Substitutions in a nanobody against a bacterial 8-oxo-dGTP diphosphatase

The surface this nanobody covered on the bacterial enzyme 8-oxo-dGTP diphosphatase consisted mostly of loops and the end of a helix. It mixed hydrophobic side chains with exposed backbone and a few charges. Nothing here was measured: the structures were predicted, and each outcome came from comparing modelled interfaces.

Target sequence: MILYSLMKEVAAAIILDDEKRILLARRKTGEVLAGYWEFPGGKIEDGETPQQCIERELFEELNVKSVGKKILGEIIYHYNRNKIKLIGVLTDLIDKNFLLTVHDKILWVSSTKVLNYNLAPADVVLFQKIRRYIKNV

Starting nanobody: QVQLQESGGGLVQAGGSLRLSCAASGNTFSDLNIGWYRQAPGKEREFVAAINSDGRTNYADSVKGRFTISRDNAKNTVYLQMNSLKPEDTAVYYCASNANEYWGQGTQVTVSS

The two are predicted to dock like this:
């Protein structure tokens, strides 16, 4: 039997408003990394593109319609004995009437202040890689 | 500004049904996504169900198949039909909108065993 080591692929939504502020969401109590801020998203399911994953996850987590657009970048992050591929997807919201399910707070934050928030460790690394591209979008 | 008012709560035996209503006041109802949340004593408020302005719905796993959310835009009202009620459904039920910025006052649902 050949055992395959599968790396989890995760998509993260990079959402900008008209003022180029970025949407962050805080994980609620009881979740892994409770109290950390993140770019909303989740695990890519079999047969999904990263864009489709983001569109599904934003509906499930924030109850909003969205359009996943270009990939801004990706990183590989080591979590304990596991590793993940975290993919940053530029994302447009069709509506902003959020209803939170797994988060307890959302904020629009200036791109220069994103790292002042206690981001999940992988999200810090992703943002550092993609932040220059955010200014060009 | 949106104001939300819940009604329809009460005491019911396990296996019974209740229908909650969330009446919205204001001229923007048809654009709102409306959600139901609940909070049991000593627990955090949790998501129950949502209905978007386009009619799409989302449900917590714990209520799928038992609860149905619907909306009537002519009456500016969202309904939560709760069937096959269990004691663990006992909570204060709130409706909410717009990034959980607008909340109703809550309606108590008590399910006796």

Numbering runs sequentially along each chain, without an antibody scheme. Each candidate was built on the best design so far, the incumbent, and compared with it.

1. It would seem that D54N with R56V lowered predicted affinity. In the binder's CDR2, Asp54 had grazed the target's Lys65, while Arg56 lay against Phe59 and near that like-charged lysine. Val56 kept only the Phe59 contact, and Asn54 had no stable partner. Binder Ala99 gained target Ile106, but binder Glu44 lost its hydrogen bond to Thr29. Removing an acid near a lysine may have cost something, though neither substitution was tested alone.

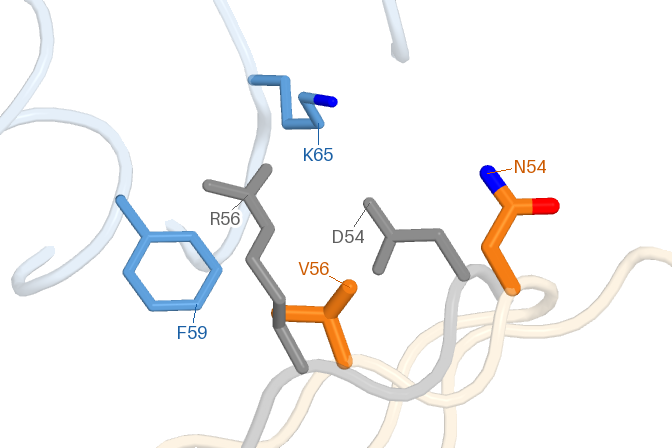
R56V and D54N beside target Phe59 and Lys65, with old side chains gray, new ones orange and target residues blue. Throughout, dashed lines are the polar contacts of just the one model drawn; a bond that most other predictions lack is treated as absent in the text.

2. Binding was modelled for A50G with R56Q, and the pair helped. Gln56 stayed on the target's Phe59 without placing a charge near Lys65. Gly50, also in CDR2, still brushed target Leu99 but no longer Asn63. The Ile106 gain and Thr29 loss from candidate 1 recurred, so they could not explain the opposite outcome. Neither substitution could be credited separately, and both were carried forward.

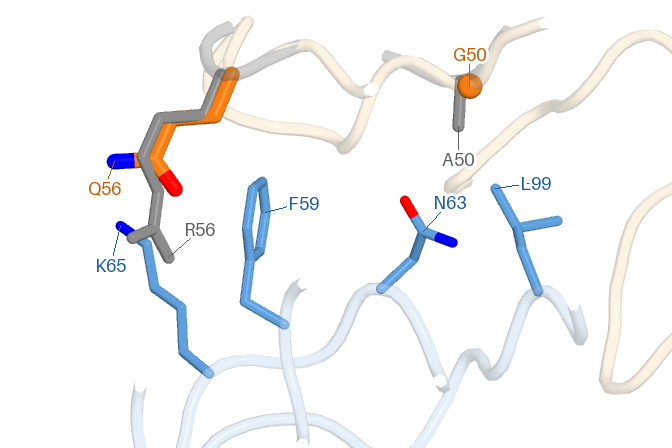
R56Q and A50G with target Phe59, Asn63, Lys65 and Leu99.

3. S97Y in CDR3 likely made a better binder than the incumbent, and it was kept. The serine had only skimmed the target's Leu99, and the tyrosine skimmed both Phe98 and Leu99. The backbone of binder Arg45 also gained a hydrogen bond to target Lys28. An aromatic ring may suit this hydrophobic neighborhood, but such light contact did not fully explain the gain.

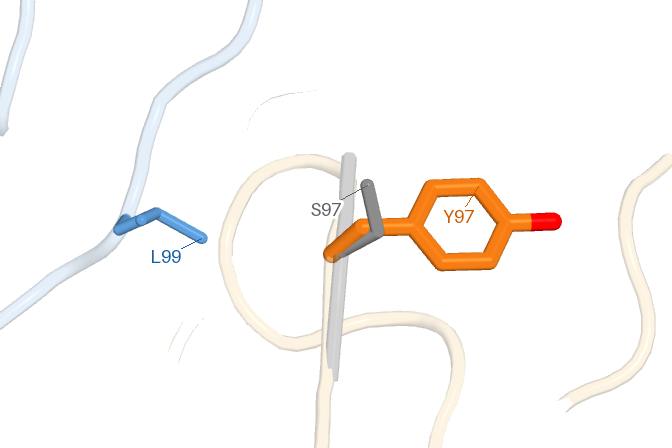
S97Y near target Leu99.

4. N100L appeared to lower predicted affinity. The binder's Asn100, in CDR3, had rested on the target's Leu100 and hydrogen-bonded to its backbone. Leucine kept the packing, but its side chain cannot form that bond. Binder Arg45 also lost its bond to Lys28, and binder Asn58 its packing on Phe59, so the cost may have been spread across the interface.

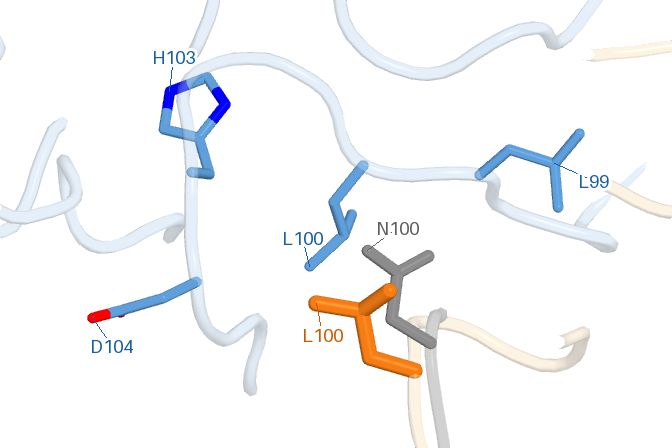
N100L with target Leu99, Leu100, His103 and Asp104.

5. Modelled binding suffered badly with N33M and I34L together in CDR1. The binder's Asn33 had hydrogen-bonded to target Asp95 and the backbones of Asn63 and Asn97, while packing on Asn97 and Leu99. Methionine touched more of the target but made none of those bonds, plausibly leaving polar groups covered and unsatisfied. Leu34, like the isoleucine, hardly reached Leu99. Binder Glu44 also left Thr29, and binder Asn52 lost its bond to the Asn63 backbone.

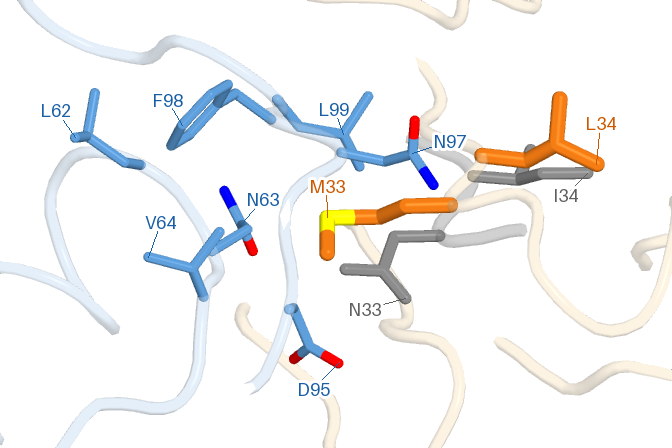
N33M and I34L among target Asn63, Asp95, Asn97, Phe98 and Leu99.

6. G35V likely gave a far poorer binder than the incumbent. The binder's Gly35, at the end of CDR1, had sat just within reach of the target's Leu99. With valine, the model could not place the nanobody reliably, so there were no new contacts to read. A side chain here may have crowded Leu99 or disturbed the nanobody's own packing.

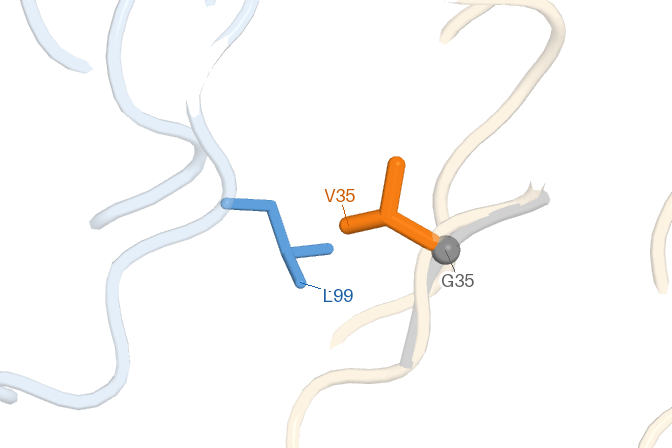
G35V, overlaid on the earlier design's pose, beside target Leu99.

7. It would seem that N52F left predicted affinity about where it was. The binder's Asn52, in CDR2, had donated a hydrogen bond to the backbone of target Asn63. Phenylalanine instead lay across Phe59, Asn63, Val64 and Lys65. The added packing may simply have balanced the lost bond, and the incumbent stayed.

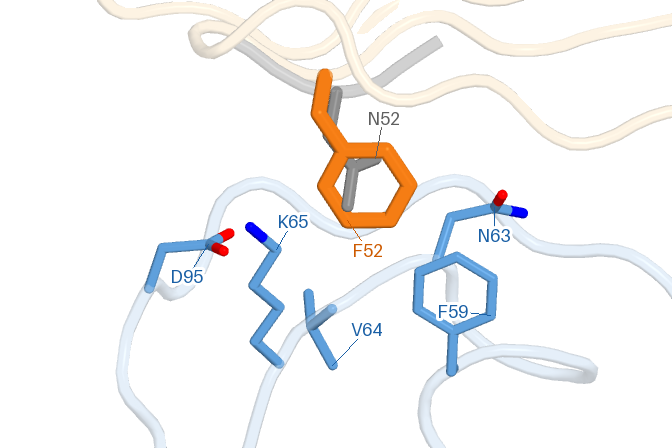
N52F with target Phe59, Asn63, Val64, Lys65 and Asp95.

8. When N52L was evaluated, it helped predicted binding and joined the incumbent. Leucine gave up the same hydrogen bond and settled against the target's Phe59, Asn63 and Lys65. It did so without reaching Val64 as phenylalanine had, which suggested that the fit of a medium-sized nonpolar side chain mattered more than the extent of contact.

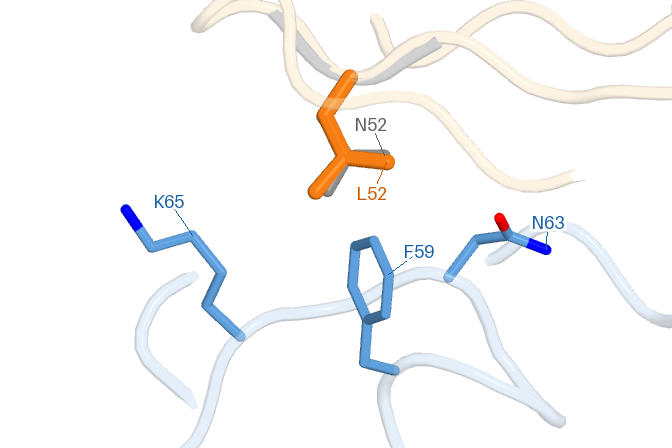
N52L against target Phe59, Asn63 and Lys65.

9. Q56R, restoring the binder's original arginine, was likely on par with the incumbent, so glutamine stayed. Both side chains leaned on the target's Phe59, and this time the arginine showed no close approach to Lys65. In this background, at least, a positive charge at position 56 carried no evident penalty.

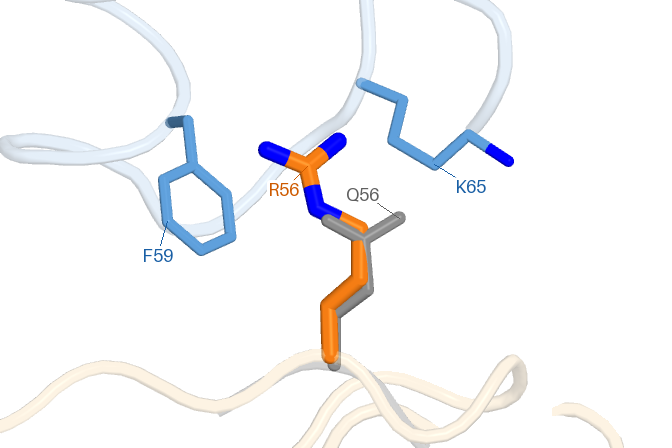
Q56R near target Phe59 and Lys65.

10. N33Q with G50M appeared to leave predicted affinity far lower. No trustworthy complex emerged. Glutamine lengthened the binder side chain that had bonded to target Asn63, Asp95 and Asn97, while methionine added bulk where glycine had just grazed Asn63 and Leu99. Either could have crowded the interface, and the pairing left the cause open.

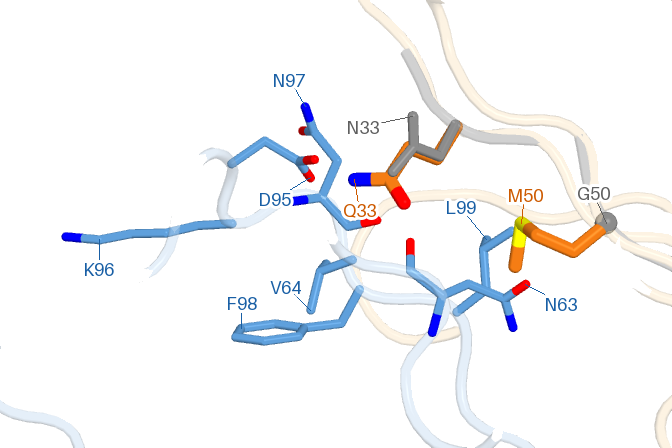
N33Q and G50M, overlaid on the earlier design's pose, with target Asn63, Asp95, Asn97 and Leu99.

11. Binding was computed for L52D with N100Q, and together they hurt it. The binder's Asp52 formed a salt bridge with target Lys65 but gave up leucine's packing. Binder Gln100 touched target Leu100, as the asparagine had, and added a bond to its backbone that the incumbent by then lacked. Binder Arg45 lost Lys28, and binder Ala99 lost its packing on Phe98. The new polar contacts apparently did not cover these losses.

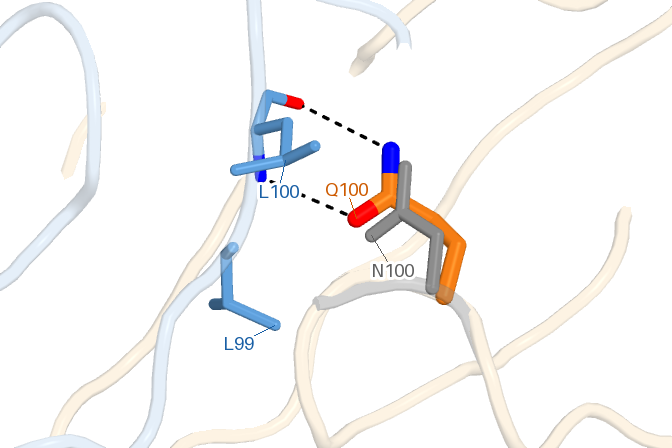
N100Q beside target Leu99 and Leu100.

12. G35L with T57S was likely a far poorer binder than the incumbent. The binder's Leu35 now pressed on target Leu99, while Ser57 in CDR2 remained as marginal to Phe59 as the threonine. Binder Tyr37 gained a bond to the Thr101 backbone, but binder Phe47 and Ala99 lost packing on Asn63 and Phe98, respectively. Given the valine result, bulk at position 35 was the likelier cause, perhaps by shifting the surrounding contacts.

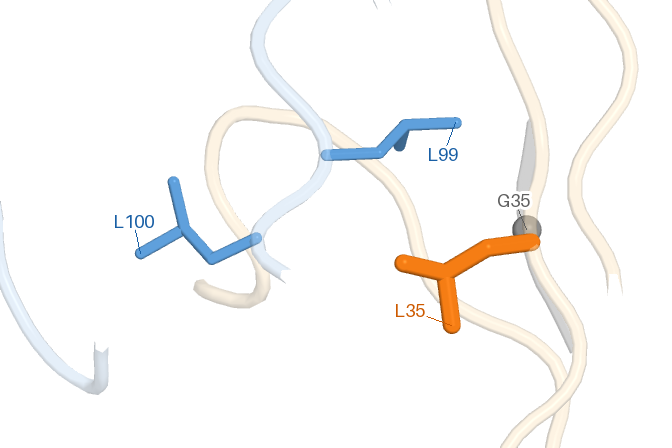
G35L with target Leu99 and Leu100.

13. I34L alone seemed to leave predicted affinity unchanged, and it was not adopted. Either binder side chain made only glancing contact with the target's Leu99. Although the background had changed since candidate 5, this pointed to N33M as the main source of that large drop.

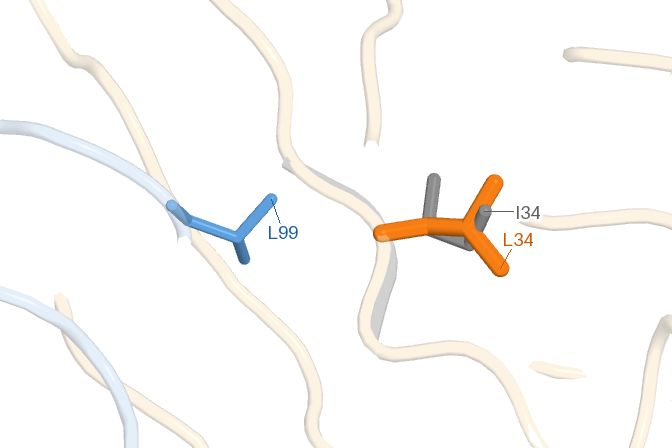
I34L near target Leu99.

14. Modelling L32I with N33R in CDR1 showed a large loss of binding. The binder's Arg33 formed a salt bridge with target Asp95 and kept both the Asn63 backbone bond and the packing on Asn97 and Leu99. However, the Asn97 backbone bond disappeared, binder Asp31 lost its own bond to Asn97, and Ile32 lacked leucine's faint contact there. Either substitution might have loosened CDR1 from that target loop.

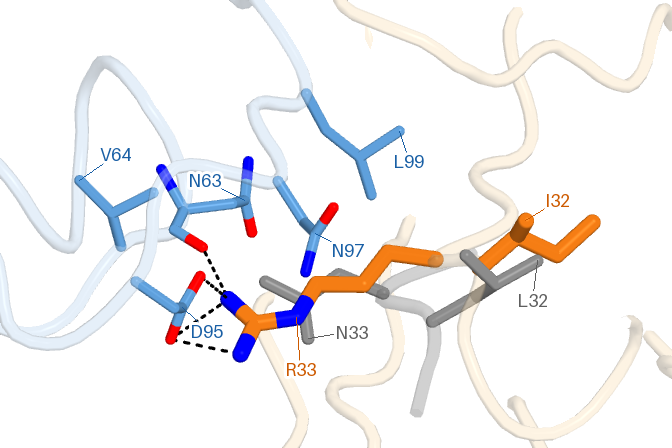
L32I and N33R with target Asn63, Asp95, Asn97 and Leu99.

15. T57R was likely about as good a binder as the incumbent, which stayed. Arginine, like threonine, scarcely touched the target's Phe59. Tolerance of so different a side chain suggested that binder position 57 contributed little, and strengthened the case against G35L in candidate 12.

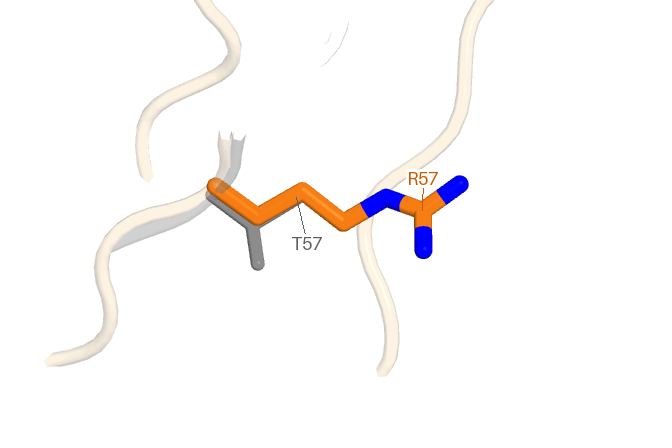
T57R, with no target residue close enough to be drawn.

16. It would seem that L52R reduced predicted affinity. The binder's arginine kept packing on target Phe59 and Lys65, bonded to the Asn63 backbone and reached Asp95 for a salt bridge. It also brought positive charge close to Lys65, while binder Phe47 lost Asn63 and binder Asn58 lost its packing and hydrogen bond with Phe59. Repulsion and the disturbed neighbors plausibly outweighed the new bonds.

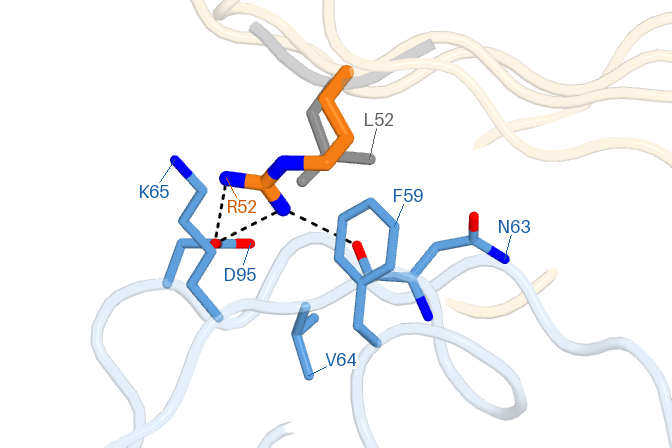
L52R among target Phe59, Asn63, Val64, Lys65 and Asp95.

17. Binding was evaluated for N33K with I51W, and the prediction worsened. The binder's Lys33 retained asparagine's backbone bonds and packing, and formed a salt bridge with target Asp95. Trp51 in CDR2, like isoleucine, was only marginally in touch with Leu99. Yet binder Phe47 lost Asn63, Leu52 lost Lys65, and Asn58 lost its bond to Phe59. The longer lysine or the bulky tryptophan may have displaced CDR2.

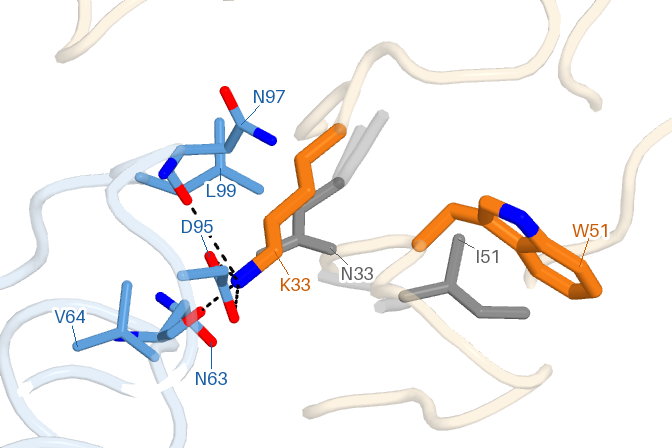
N33K and I51W with target Asn63, Asp95, Asn97 and Leu99.

The best design overall was candidate 8, carrying A50G, N52L, R56Q and S97Y. It was predicted to bind far better than the starting nanobody, with a confidently modelled interface.

Final nanobody: QVQLQESGGGLVQAGGSLRLSCAASGNTFSDLNIGWYRQAPGKEREFVAGILSDGQTNYADSVKGRFTISRDNAKNTVYLQMNSLKPEDTAVYYCAYNANEYWGQGTQVTVSS

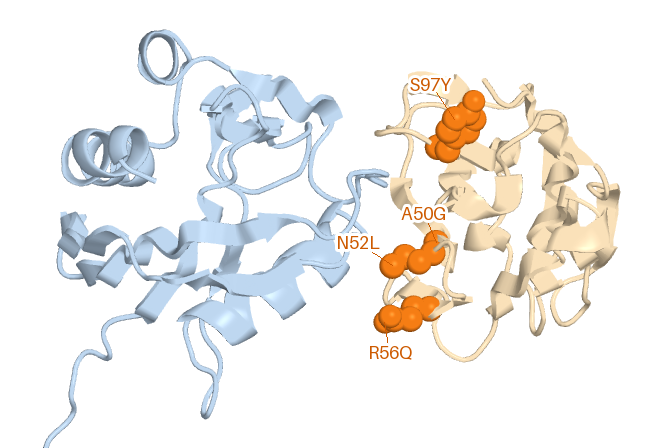
The final complex, with the target pale blue, the binder pale orange and side chains that differ from the start as orange spheres.

For this target, the predictions favored a small polar anchor beside well-fitted nonpolar packing. The anchor was binder Asn33, bonding to target Asp95 and the backbones of Asn63 and Asn97. Every candidate replacing it fared worse, though each carried a second substitution. The packing came from a medium-sized hydrophobic residue, binder Leu52, on target Phe59, Asn63 and Lys65. Around it, binder Asp54 paired with Lys65, Asn58 bonded to Asn63 and the Phe59 and Glu60 backbones, and either glutamine or arginine at position 56 covered Phe59.

Along the target loop from Asn97 to Thr101, the predictions favored keeping the binder's Asp31, Tyr37, Phe47, Ala99 and Asn100, with tyrosine at binder position 97 and glycine at 35. Gly50 belonged to a successful pair, while positions 34 and 57 tolerated the single substitutions tried. The modelled results argued against bulk at binder position 35, longer side chains at 33, leucine at 100 and charge at 52. None of the candidates that put a salt bridge at position 33 or 52 improved predicted binding.